Q: A tryptophan, one of two at the site, stands out on this DNA alkylation repair enzyme from Methanocella sp. CWC-04. The target sequence is: MAFIRDKELGTYGRSLQRSIIEVFPDGIMPYTDMSSWRYDASKWKRRAVPVAMIKLLKTVEDPVQLLDFIRPMMMDKERVVHQGLGWFLRETWKKYPVQVESFLLVWKDSSPRLIFQYATEKMTPENKARLKKAGKKN

The 70-residue minibinder starts as: SEKELIKELMELLFQYDMTRAMLDALMAKDDPDEDDEKAIKKLKKEIKTVFEKAMHQLKLIKEERKRAAQ

How should the comparisons be read?

A: All structures and binding effects here are computed, and only experiments could confirm them. Each round mutates the reference, meaning the best binder so far. The start is the first reference, and it has no reliably predicted placement on the target.

Q: What do I6F and F51M do in the first round?

A: The pair is predicted to be neutral. These hydrophobic swaps, one in each binder helix, leave the placement uncertain, so the reference stays.

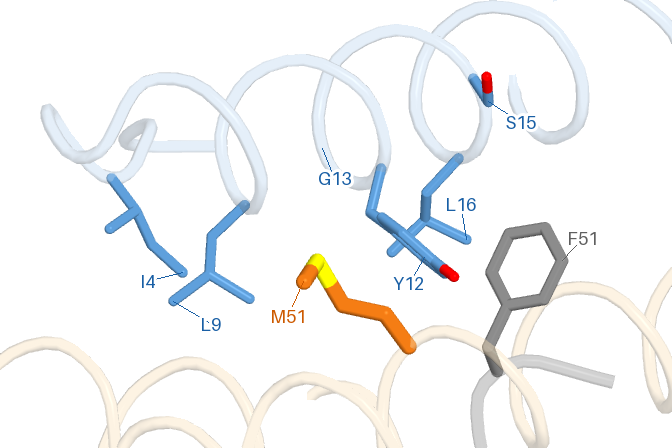
F51M near target Y12, S15 and L16, with the old side chain gray, the new one orange and target residues blue. Dashes in these pictures mark polar contacts in a single prediction; the text goes by what most predictions agree on, which may be fewer bonds.

Q: And M22K with D24E?

A: They are strongly favored by the calculation and become the reference. A defined binding mode appears, with binder K22 against target W44 and binder E24 grazing target L9. Lysine's long chain can lie along a tryptophan ring while its charge stays in water, though neither mutation can be credited alone.

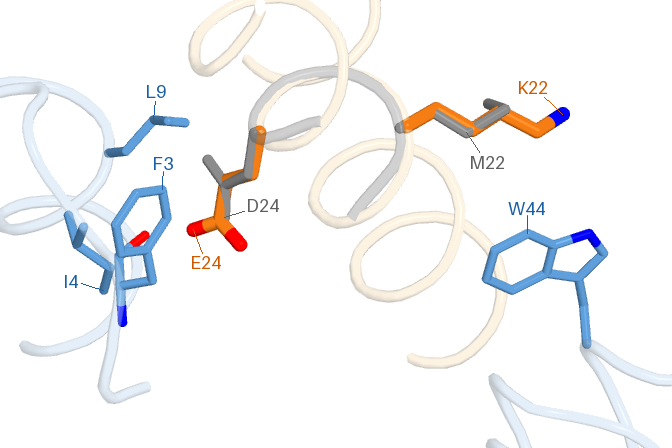
M22K and D24E near target L9 and W44, with the old binder overlaid on the new pose.

Q: How about F14R, F51V and M55Q?

A: They come out far behind in the prediction, with no dependable pose. In the reference, binder F14 sits against target W37, W44, K45 and A48, while binder F51 and M55, on the second helix, cover the target stretch from Y12 to S19. Charge, lost bulk and added polarity probably weaken these nonpolar contacts.

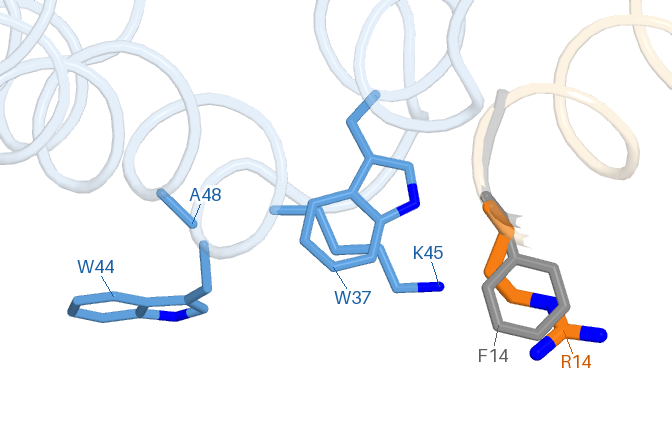
F14R beside target W37, W44, K45 and A48.

Q: What about F14H alone?

A: It is predicted to be highly damaging, and the docking again becomes uncertain. Histidine keeps a ring but is smaller and more polar, which suggests that the patch by the target's tryptophans prefers a hydrophobic partner.

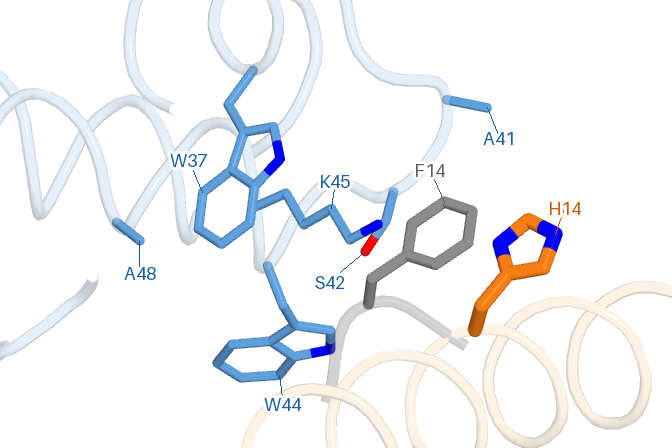
F14H beside target W37, W44, K45 and A48.

Q: What follows from L13Q, E24R and I47L?

A: The set is computed to be unfavorable. Binder Q13 rests on target I20, which the leucine only brushed. Binder R24 has no lasting contact, and binder L47 keeps the isoleucine's partner, target L9. Elsewhere, binder D17 and R20 lose packing on target R47 and L9. A polar amide on a nonpolar surface may contribute, but the effects cannot be separated.

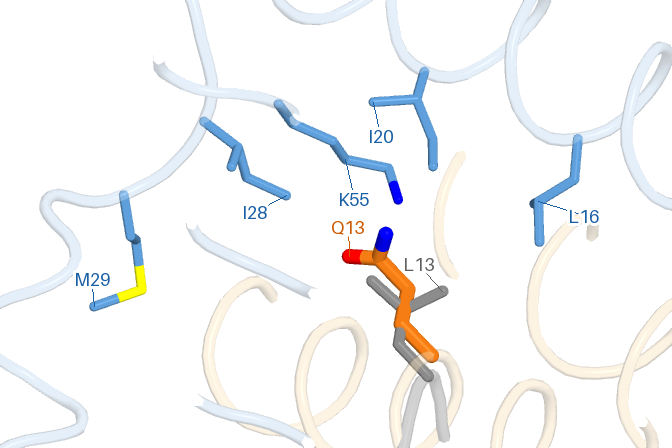
L13Q near target L16, I20 and M29.

Q: How do A21M and F51S fare?

A: The calculation strongly disfavors them and finds no trustworthy placement. Binder A21 lies against target W44, where methionine might crowd, and serine cannot replace the ring of binder F51 on target Y12, S15 and L16. Either could be responsible.

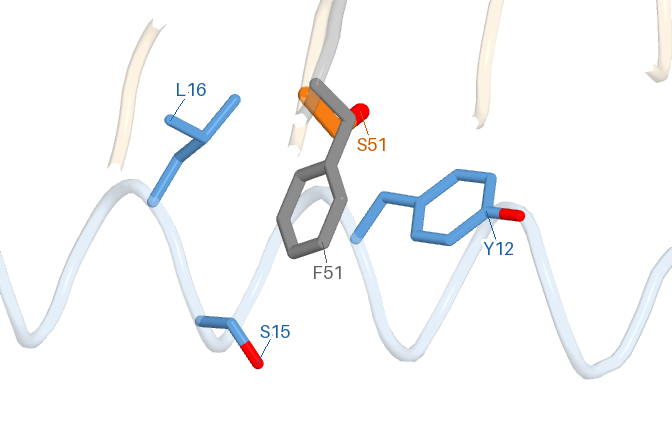
F51S by target Y12, S15 and L16, overlaid on the earlier pose.

Q: And A25V?

A: It is predicted to be deleterious. Neither side chain touches the target steadily, yet binder I6, M10 and E11 lose contact with target P30, M29 and W37, respectively. Valine suits helices less well than alanine, so the cause may be indirect.

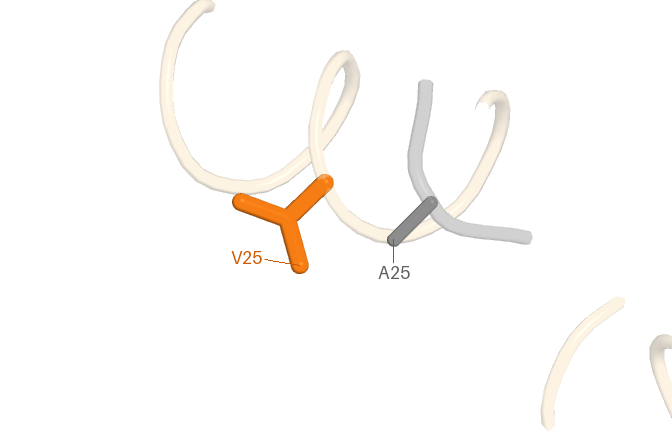
A25V, with no target residue near enough to draw.

Q: What happens with F14L and D17P?

A: They fall far behind in the prediction, without a settled pose. Binder F14 gives up its ring, and position 17 loses its salt bridge to target R47 and its packing on target V51. Proline is also likely to distort the first helix.

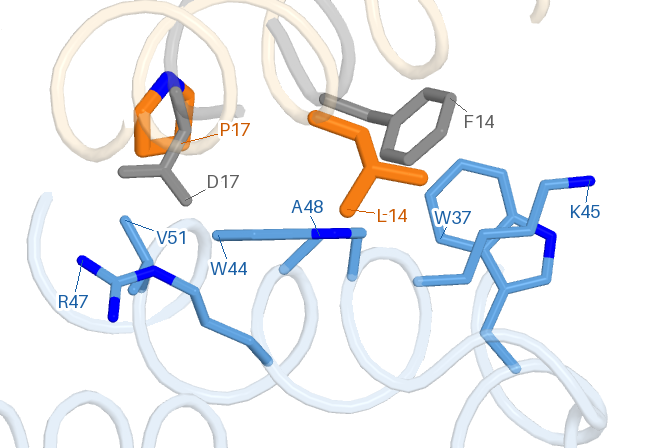
F14L and D17P near target W37, W44, R47 and V51, overlaid on the earlier pose.

Q: What does A54N do?

A: It is predicted to be highly beneficial and joins the reference. Binder A54 hardly reaches target L16, whereas the longer asparagine rests against it. Binder M10 gains target I28 and binder I47 gains target Y12, although some other contacts lapse. Better reach may help, but the contacts do not fully explain so large a gain.

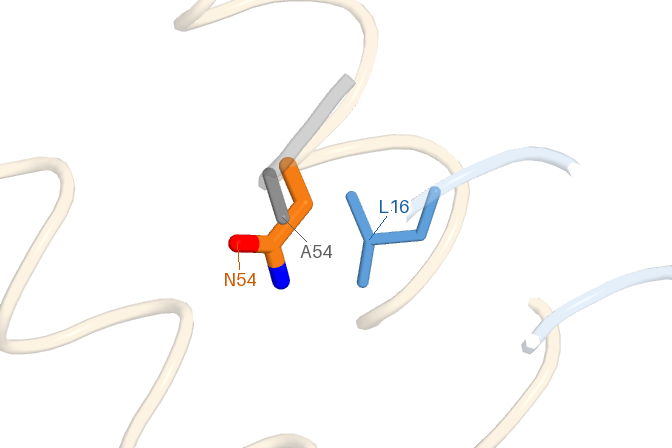
A54N beside target L16.

Q: And A21L, K44I and L58I?

A: These are computed to be very unfavorable, leaving the placement unresolved. They add bulk beside target W44, remove binder K44's salt bridge to target D6, and reshape binder L58, which lies on target S19, I20 and V23. The blame cannot be divided.

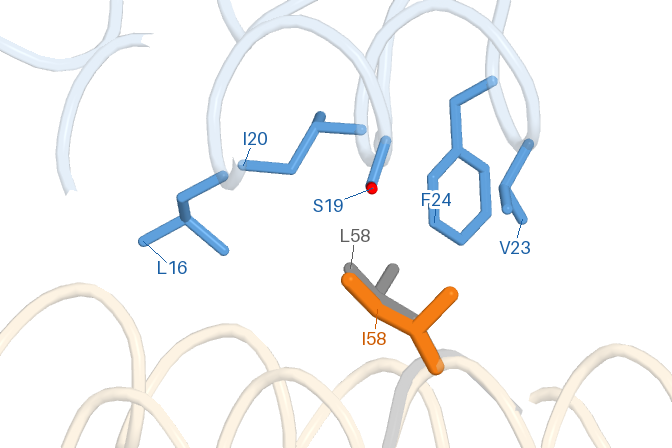
L58I near target S19, I20 and V23, overlaid on the earlier pose.

Q: What is the result for F14L by itself?

A: The prediction puts it far behind. Binder L14 still meets target W44 and K45 but loses target W37, and binder Y16 drops its hydrogen bond to the backbone of target G13. In this arrangement, leucine seems too small to span both tryptophans.

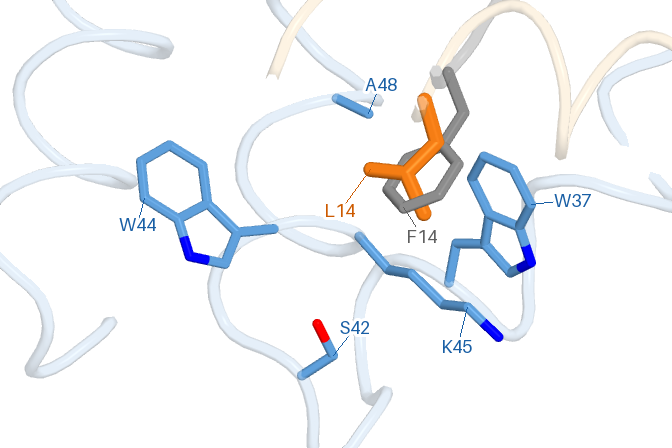
F14L among target W37, W44 and K45.

Q: How does R65Q compare?

A: It is disfavored by the calculation. Near the end of the binder's second helix, glutamine keeps the hydrogen bond to the backbone of target V23 but loses arginine's packing on that residue. Arginine's length probably lets it do both.

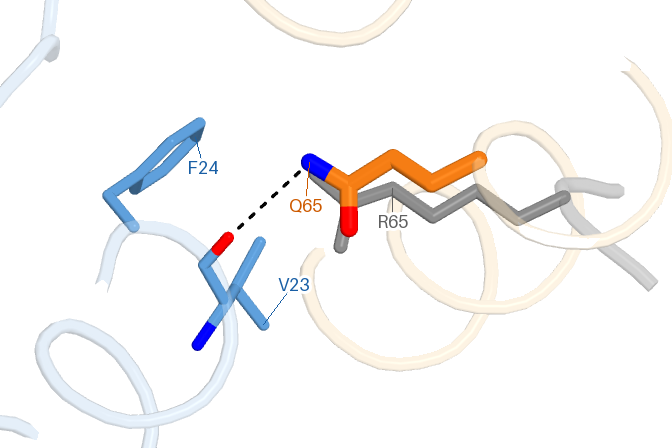
R65Q near target V23 and F24.

Q: And D17L?

A: It is predicted to be severely damaging. The salt bridge to target R47 goes, and binder L17 settles on target A52, while binder M10 loses target I28, M29 and M34. The new hydrophobic contact apparently cannot make up for the charge pairing.

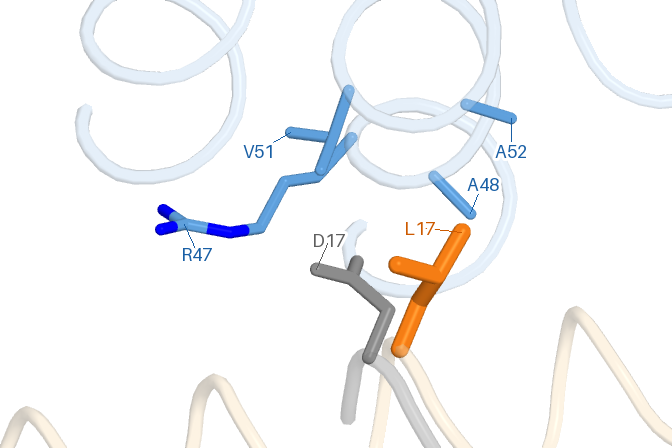
D17L near target R47 and A52.

Q: What about L9S, R20E and F51K?

A: The calculation heavily disfavors them, and no reliable pose remains. In the reference, binder L9 touches target F24, binder R20 donates a hydrogen bond to the backbone of target L9, and binder F51 covers target Y12, S15 and L16. Glutamate cannot donate that bond, and the other replacements bring polar groups to nonpolar contacts, so each could contribute.

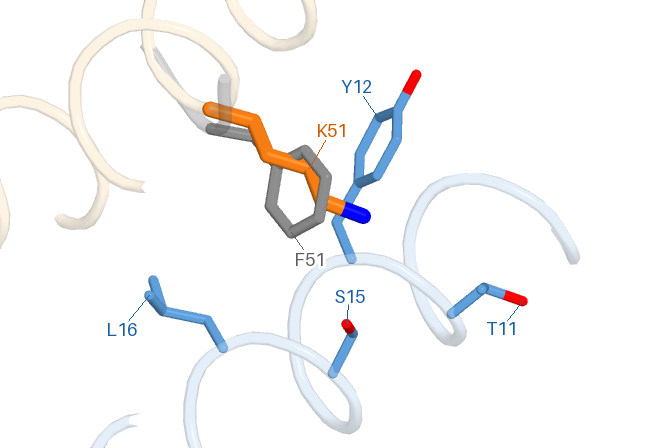
F51K by target Y12, S15 and L16, overlaid on the earlier pose.

Q: What comes of I61W?

A: It is computed to be strongly unfavorable. Binder position 61 trades target F24 for V23, the binder shifts, and its R20 loses the backbone hydrogen bond to target L9. Tryptophan may be too bulky for the space isoleucine fills.

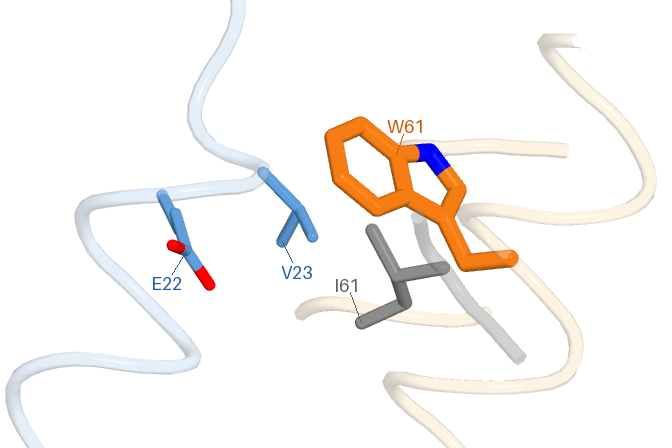
I61W near target E22 and V23, with the old binder overlaid on the new pose.

Q: And D17L together with D31N?

A: This pair trails by a wide margin in the prediction. Binder L17 again exchanges the salt bridge to target R47 for contact with target A52, and the pose moves, taking binder F14 off target W44 and K45. Position 31, in the binder's loop, makes no stable contact either way, so D17L is the likelier cause.

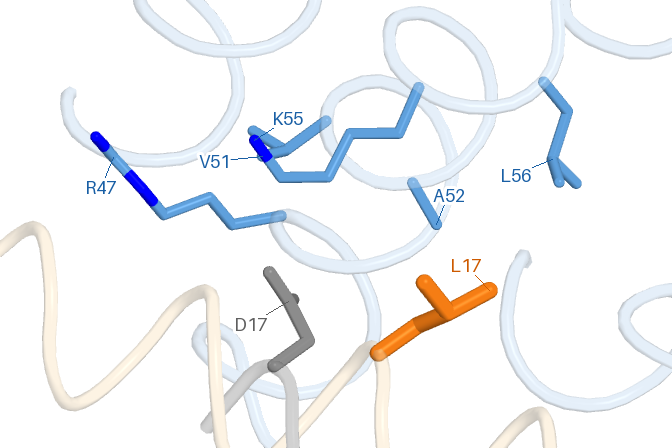
D17L near target R47, A52 and K55.

Q: How do L9F, F14L and A21G turn out?

A: Together they are predicted to be advantageous and become the reference. Binder F9 keeps target F24 and adds I20. Binder L14 now lies among target M34, W37, A48 and V49, and binder G21 only skims target W44 and R47. Salt bridges from binder D17 to target R47 and binder K44 to target D6 disappear, but D17 now pairs with target K55. Since F14L alone is computed to be very unfavorable, the accompanying mutations probably let the first helix settle where leucine fits.

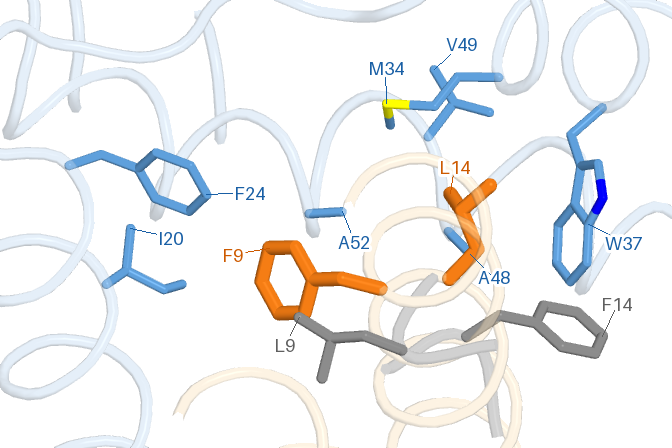
F14L and L9F among target I20, F24, M34, W37, A48 and V49.

Q: What about K62Y with R65K?

A: They are predicted to be highly deleterious. Binder Y62 loses lysine's salt bridge to target E22 and finds no steady partner. Binder K65 merely grazes target V23, whereas arginine hydrogen-bonds to that backbone, rests on target F24 and pairs with target D26. Keeping a positive charge at 65 does not preserve those contacts.

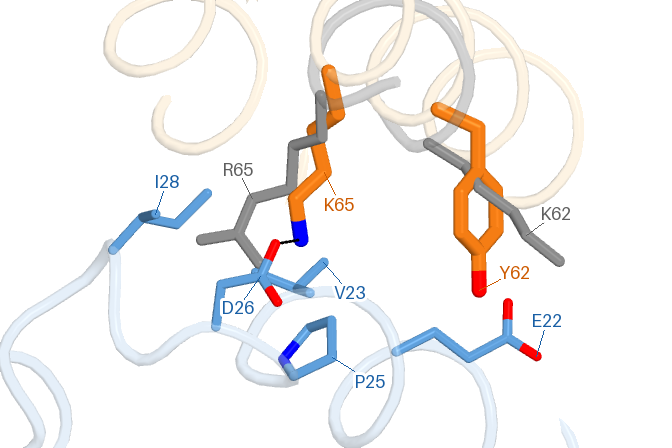
R65K and K62Y near target E22, V23 and D26, with the old binder overlaid on the new pose.

Q: Which design is best overall?

A: The one carrying L9F, F14L, A21G, M22K, D24E and A54N comes out far ahead of the start, with a confidently predicted interface. Its sequence is: SEKELIKEFMELLLQYDMTRGKLEALMAKDDPDEDDEKAIKKLKKEIKTVFEKNMHQLKLIKEERKRAAQ

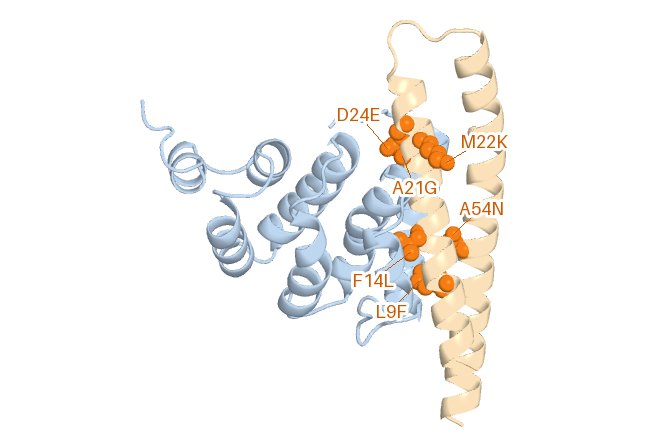
The final complex, with the target pale blue, the binder pale orange and side chains that differ from the start as orange spheres.

Q: What does this target want from a binder?

A: The predictions favor hydrophobic coverage from both helices. On the first, binder F9, M10 and L13 cover target I20, F24, I28 and A52, while binder L14, M18 and K22 meet the region around target W37 and W44. Position 14 does best with phenylalanine until F9 and G21 accompany leucine. On the second helix, binder I47, F51, M55, L58 and I61 follow the target from L9 to F24, and asparagine is favored over alanine at 54, against target L16.

Specific polar partners complete the modelled interface: binder D17 for target K55 or R47, binder R20 for the backbone of target L9, binder K62 for target E22, and binder R65 for target D26 and the V23 backbone.

The calculations argue against histidine at binder position 14, leucine at 17, valine at 25, tryptophan at 61 and glutamine at 65. Proline in the first helix, more bulk at 21 and small or charged residues at 51 also look risky, though that evidence comes only from combined mutations.